User: The target is glycerophosphoryl diester phosphodiesterase from an unclassified Streptomyces, possibly just one domain: MGVEPENTLRSFVRAEASGMDAIELDLHLSKDGALAVMHDADVDRTTDGTGPIAAKTLAELRELDAGRGERIPVFEEVLEAVSSPLQAEIKDVAAARALADVLLERDLVGRVEVSSFHDEAVTEIARLVPGVRTVLIASRWGGTWWTGRRRRARRRSR

The starting minibinder is: MPVYILFKSDGSLTVRSGGDEIEAYPDGDHAKLEWTNAKIKPRIISENEVLVKFPEEEVIIEFEEN

This is the structural model for those sequences.
């Protein structure tokens, strides 16, 4: 059984065909403001190129082979290739603003959930896109949630 | 303004203040916090603590490994 290259249109189409509840993808801004779909901030690990996504134009990114002839997708291509709900991870405020524009323009609030390890990025897109589901990815987790009473929430006065 | 905290049997935690709520849950190696109301503003303050600002209250959610 072949393994599809990660974060490619081929992998997303296959995930949808296999019955996944949602398609997960990672977004980075190119030099010219395109929402490129790739896990890493640079192209080195998964393509035949090198260097940061932020230093390349979309045209330059499109020249790279992302595995088995697949190209680095842009977010809009994924929207056209699949109909599943999307879980989009952003890495910074600039990506949040670019993604917000697409979500509003194409009326995607009900389809796209936005996540980040960066609280400022999710806070910004929550502000820009009323009603969007946002997820902050807070910590690494290796044990049970509820060993004893050690998991807690407490009030903090203003 | 009262703060309501609900610990669920599936390991999740819901924190509510007024009509606003945020849910914390495990997903793989991470704790995740999910909400839809732009007035709720979570901020990571340490490797295992998130400060959640509601309109009239602030709550610290702490995640401990055991």
């Amino acid at each position: 059984m072949g393994v599809e290259p990660e974060n490619t249109l081929r992998s997303f189409v296959r995930a949808e065909a296999s019955g996944m509840d949602a398609i997960e993808l990672d977004l980075h801004l190119s030099k010219d403001g395109a929402l490129a779909v790739m896990h890493d901030a640079d192209v080195d690990r998964t393509t035949d190129g090198t260097g940061p996504i932020a230093a390349k134009t979309l045209a330059e990114l499109r020249e790279l082979d992302a595995g088995r002839g697949e190209r680095i997708p842009v977010f809009e291509e994924v929207l056209e290739a699949v109909s599943s709900p999307l879980q989009a991870e952003i890495k910074d405020v600039a990506a949040a603003r670019a993604l917000a524009d697409v979500l509003l323009e194409r009326d995607l609030v009900g389809r796209v959930e936005v996540s980040s390890f960066h609280d400022e990025a999710v806070t910004e897109i929550a502000r820009l896109v009323p009603g969007v589901r946002t997820v902050l990815i807070a910590s690494r987790w290796g044990g049970t949630w509820w060993t004893g009473r050690r998991r807690r929430a407490r009030r903090r006065s203003r | 303004m009262p703060v309501y905290i609900l610990f669920k049997s599936d390991g999740s935690l819901t924190v509510r203040s007024g009509g606003d709520e945020i849910e914390a849950y495990p997903d793989g190696d991470h704790a995740k916090l999910e909400w839809t109301n732009a007035k709720i503003k979570p901020r990571i303050i340490s490797e295992n603590e998130v400060l959640v600002k509601f309109p009239e209250e602030e709550v610290i959610i702490e995640f401990e490994e055991n």

Where does it sit?

Model: Binder strand 4, around A31 to W35, pairs with the target strand from T134 to A138, while binder strand 7 follows the target's arginine-rich tail. Residues numbered above 100 are the target's; the rest are the binder's. All structures and effects here are predictions, with no measurements behind them.

User: D29 grazes target S139 and R140, while I60 pairs backbones with R154 and rests against it. Does D29W/I60E make the binder stick better?

Model: No, predicted binding is far worse, with no reliable pose. Glutamate may support the strand less well than isoleucine, or tryptophan may crowd the loop.

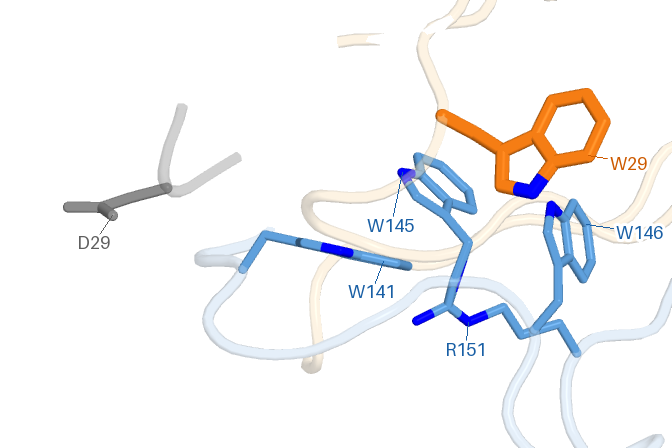
D29W near target W141, W145 and W146, with the old side chain gray, the new one orange and target residues blue. In every panel, a dashed line is a polar contact in that particular model; the text goes by what most predictions agree on, which may be fewer bonds.

User: E34 lies against V135, near the like-charged E113. W35 hydrogen-bonds to T134 and nestles against V122, V135 and L136. Would E34L/W35H be an upgrade?

Model: No, a large predicted downgrade, and the placement becomes uncertain. Smaller, more polar histidine probably cannot cover tryptophan's hydrophobic patch, though its effect isn't isolated.

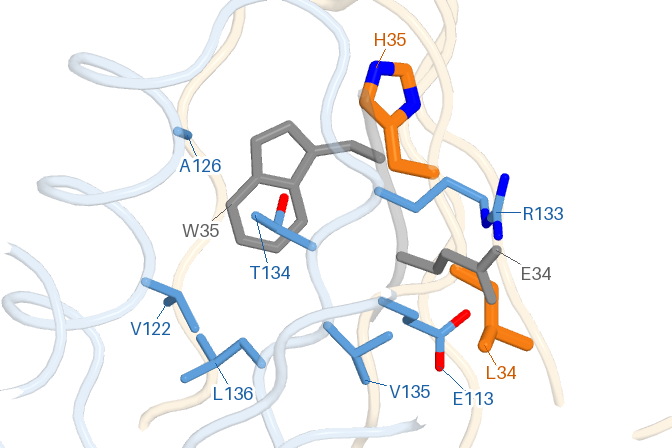
E34L/W35H among target E113, V122 and R133 to L136.

User: L33 pairs backbones with L136, and I60 with R154. Does L33H/I60T bind less well than the parent?

Model: Yes, far less well in the model, which finds no convincing pose. Both mutations make paired strands more polar, perhaps weakening the packing that holds them in place.

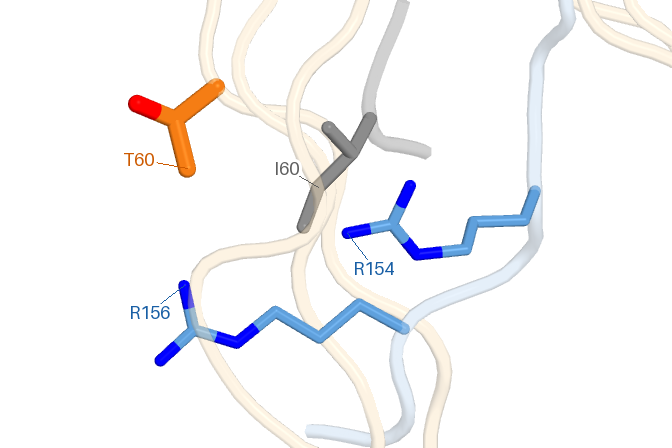
I60T beside target R154 and R156.

User: A31 pairs with A138 and touches W145; L51 brushes R156. Does A31P/L51Y improve binding?

Model: No, it is predicted to be much worse, with no settled pose. Proline lacks the backbone NH used in strand pairing, making it the likelier culprit.

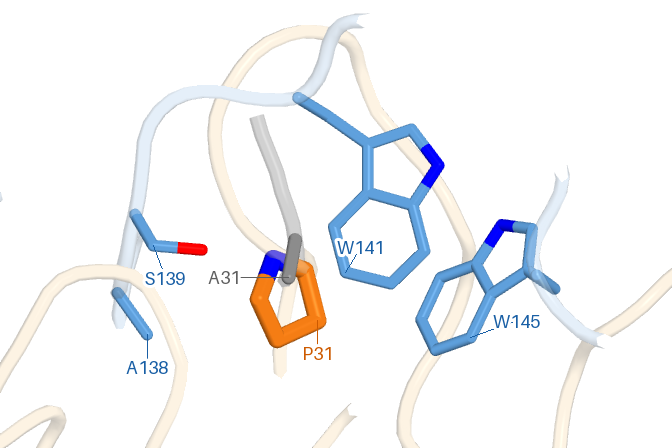
A31P near target A138, S139, W141 and W145.

User: H30 sits against F117, I137 and S139, and I60 against R154. Suppose someone swaps in H30Y/I60V. An upgrade?

Model: No, a steep computed downgrade, without a dependable pose. Tyrosine may be too large here. However, every I60 replacement so far accompanies a collapse, so the blame is unclear.

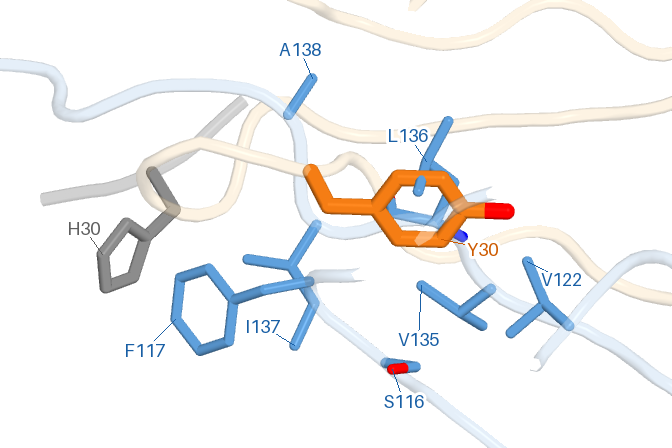
H30Y near target F117 and I137.

User: E34 still neighbors E113 and V135, while E64 touches R150 and forms a salt bridge with R152. Does E34M/E64F bind less well?

Model: No, it is predicted to bind better and becomes the parent. M34 lies against R133 and V135, F64 keeps the R150 contact without the salt bridge, and E47 gains a backbone hydrogen bond to S139. Removing repulsion from E113 plausibly helps, but either mutation could be responsible.

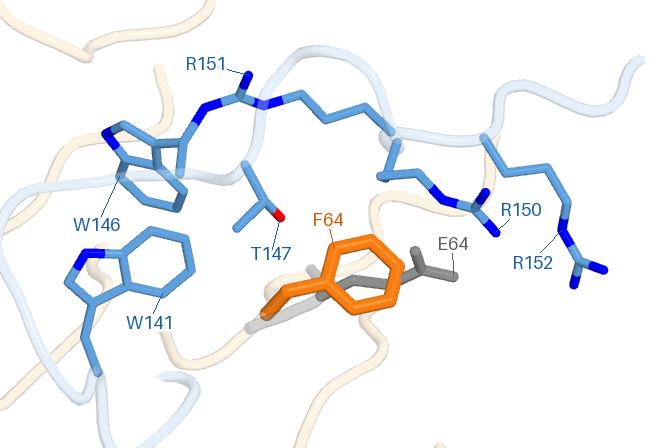
E64F near target R150, R151 and R152.

User: In this parent, D29 forms a salt bridge with R140 and pairs backbones with W141; E57 skims R155. Does D29S/E57R stick better?

Model: No, modelled binding falls sharply and no clear pose emerges. Losing two acids and adding an arginine probably suits this positively charged surface poorly.

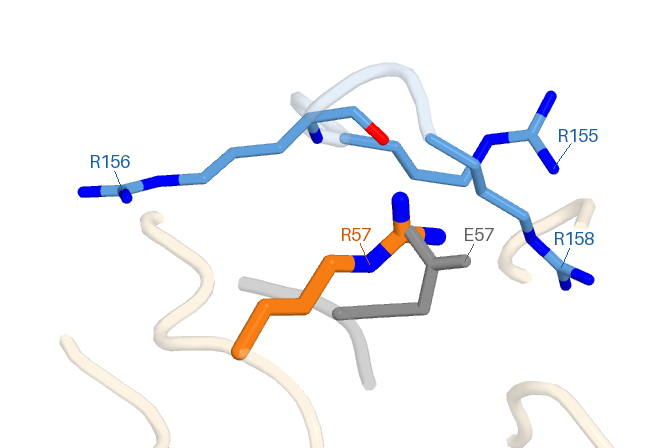
E57R near target R155, R156 and R158.

User: F7 leans on R151, and A24 has no lasting target contact. Would F7T/A24V be an upgrade?

Model: Yes, a predicted upgrade, and the new parent. T7 loses contact, V24 only grazes R151, and the bonds from A31 and E47 to S139 disappear. The contacts don't explain the gain.

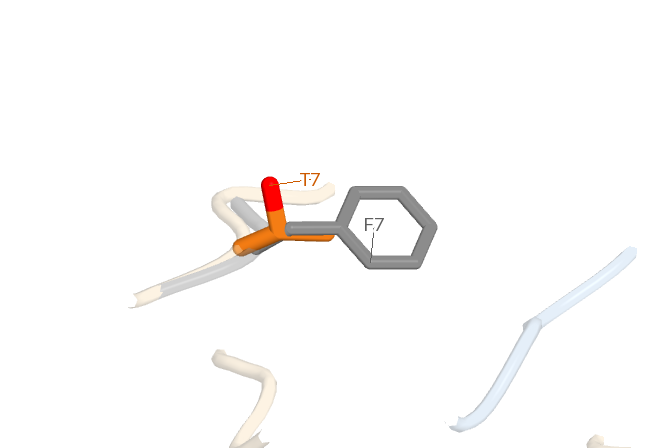
F7T, with no target residue close enough to draw.

User: G28 brushes W146, and E47 lightly meets S139, R140 and W141. Does G28A/E47D bind less well?

Model: Yes, much less well by prediction. A28 and D47 make backbone hydrogen bonds to T147 and W145 respectively, but R43 leaves D119. The loop may need glycine's flexibility.

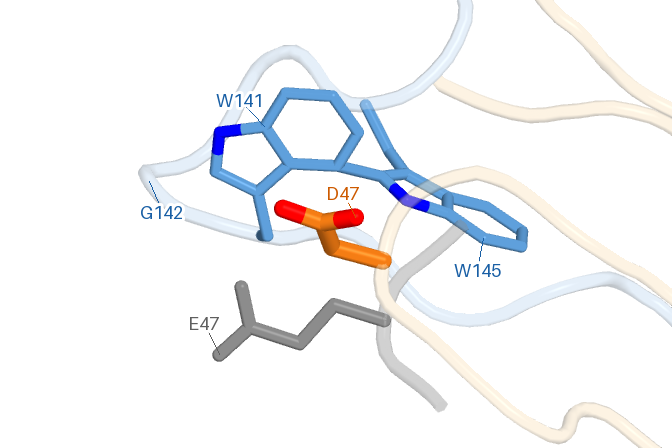
E47D near target W141, G142 and W145.

User: K32 lies across V135 and I137; E49 just reaches R154. Does K32S/E49Q improve binding?

Model: No, predicted binding is worse. S32 only skims V135 to A138, and Q49 loses contact. The binder shifts, gaining contacts with S139, R140 and W146 but losing D119 packing at R43. Serine probably cannot replace lysine's long hydrocarbon stem.

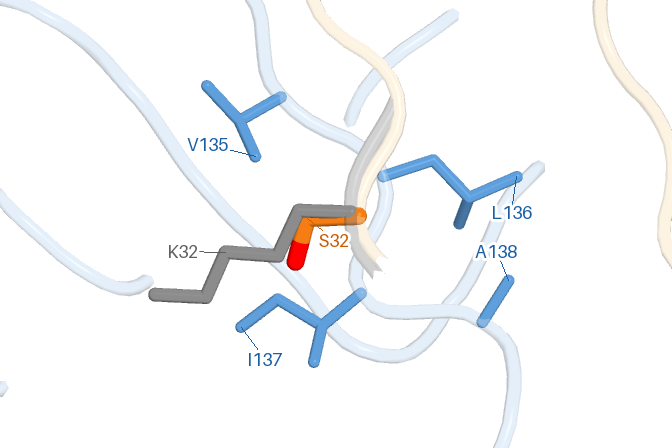
K32S beside target V135 to A138.

User: G28 grazes W146, and E65 grazes R140 and T144. Is G28M/E65M an upgrade?

Model: No, a large downgrade in the model. Neither methionine holds a target contact, the pose moves, and K32 leaves I137. This again suggests a preference for glycine at 28, without isolating it.

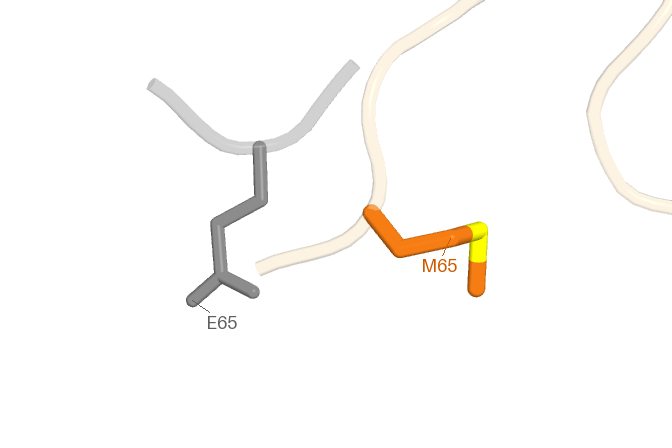
E65M, with no target residue within drawing range.

User: N48 rests on W141, and V50 lightly touches L136 and A138. Does N48L/V50W bind less well?

Model: Yes, it is expected to bind far less well and has no trustworthy pose. Tryptophan may be too bulky beside the paired strands.

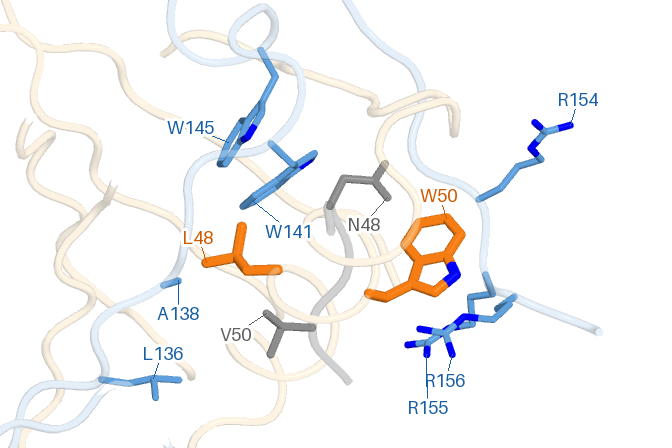
N48L/V50W near target L136, A138 and W141.

User: E47 brushes S139 to W141, with N48 against W141. Does E47D/N48S stick better?

Model: No, predicted binding stays roughly level, and the parent stays. D47 still brushes S139 and R140, while S48 loses contact. E47D seems tolerable here, which points toward G28A in the earlier pairing.

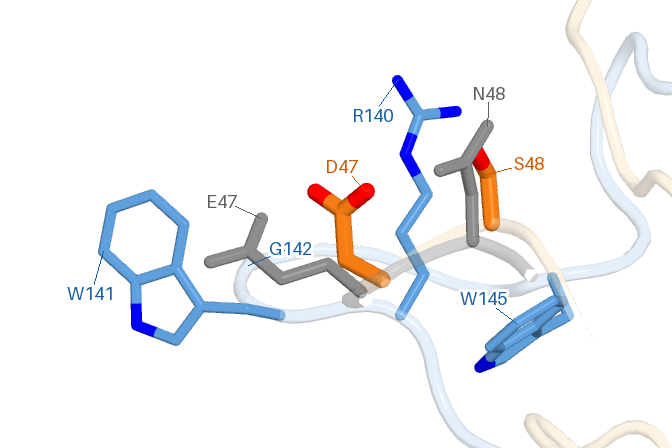
E47D/N48S near target R140, W141, G142 and W145.

User: P42 sits on L136, and E65 skims R140 and T144. Suppose P42I/E65Q goes in. An upgrade?

Model: No, a predicted downgrade. I42 keeps L136 and adds a backbone hydrogen bond to T123, while Q65 grazes G142 to T144. In the shifted pose, I44 and V50 gain packing, but W35 loses hydrogen bonds to T134 and R43 leaves D119, perhaps outweighing the gains.

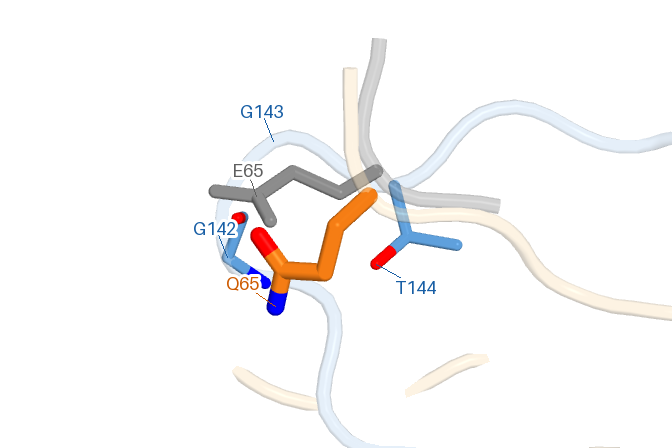
E65Q beside target G142, G143 and T144.

User: P42 touches L136, and F64 now rests on R152. Does P42L/F64H bind less well?

Model: Yes, less well as modelled. L42 keeps L136 and bonds to T123; H64 pairs with W145, touches W146 and hydrogen-bonds to T147. Yet the binder shifts, again costing a bond from W35 to T134 and the R43 contact. The repeated pattern suggests proline helps position this region.

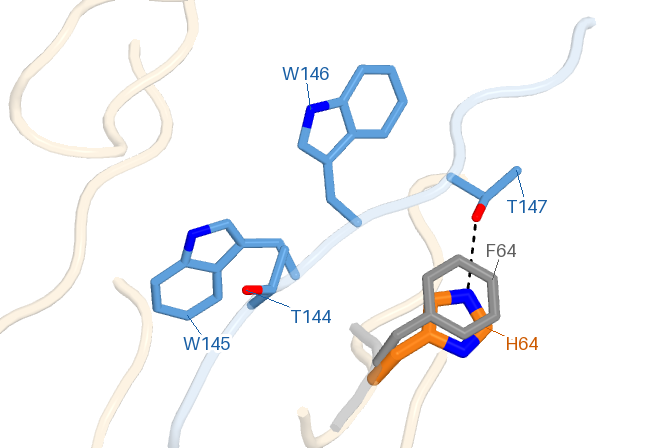
F64H beside target T144 to T147.

User: A38 grazes A126 and R127. E62 pairs backbones with R152 and forms a salt bridge with R154. Does A38R/E62Y improve binding?

Model: No, the prediction is far worse, with the placement unresolved. Arginine near R127 may be repelled, and tyrosine cannot keep the salt bridge.

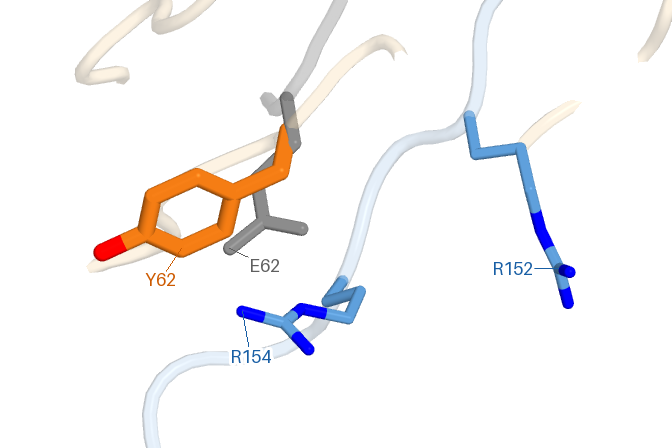
E62Y near target R152 and R154.

User: G11 and V24 each barely reach R151. Would G11Y/V24A be an upgrade?

Model: Yes, a predicted upgrade, so it is carried forward. Y11 lies against R158, and A24 has no steady contact. The pose shifts, bringing L6 and K8 onto W141 and F63 onto A138. An aromatic ring suits arginine's flat, charged end, but the return to alanine may contribute too.

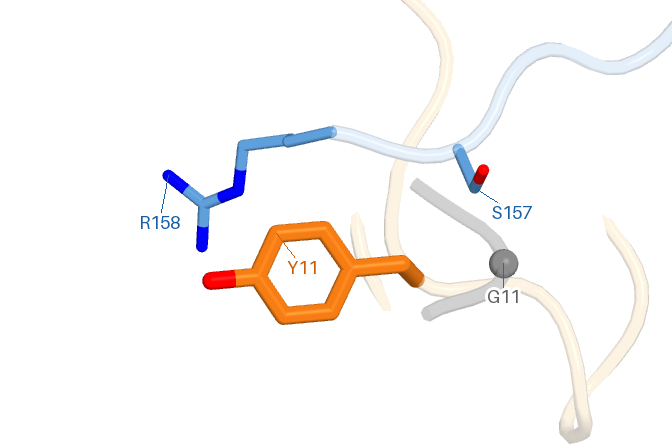
G11Y near target S157 and R158.

User: Which design comes out best, and what does this target want?

Model: The best carries F7T/G11Y/E34M/E64F and has a confidently modelled interface, with predicted binding far better than the start: MPVYILTKSDYSLTVRSGGDEIEAYPDGDHAKLMWTNAKIKPRIISENEVLVKFPEEEVIIEFFEN

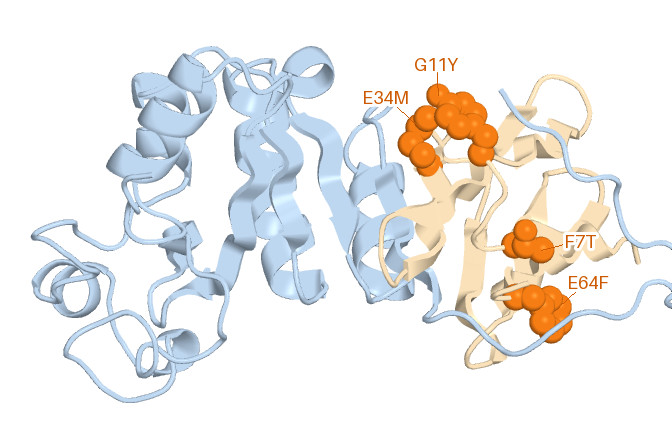
The final complex, with the target pale blue, the binder pale orange and side chains differing from the start as orange spheres.

The predictions favor an intact binder strand paired with target T134 to S139. That means histidine at 30 against F117 and I137, alanine at 31 and leucine at 33 for backbone pairing, a long side chain at 32, uncharged methionine at 34, and tryptophan at 35 over V122 and L136.

Around that strand, they favor hydrophobic I44 and V50 on L136, an acid at 62 for R149 and R152, aromatics at 63 and 64 along the W141 to W145 loop, and tyrosine at 11 by R158. Glycine at 28, proline at 42 and isoleucine at 60 look worth keeping.

They disfavor proline in the paired strand, bulk at 50, and added positive charge near the target's arginines. Because mutations come in pairs, each single-position preference remains an inference.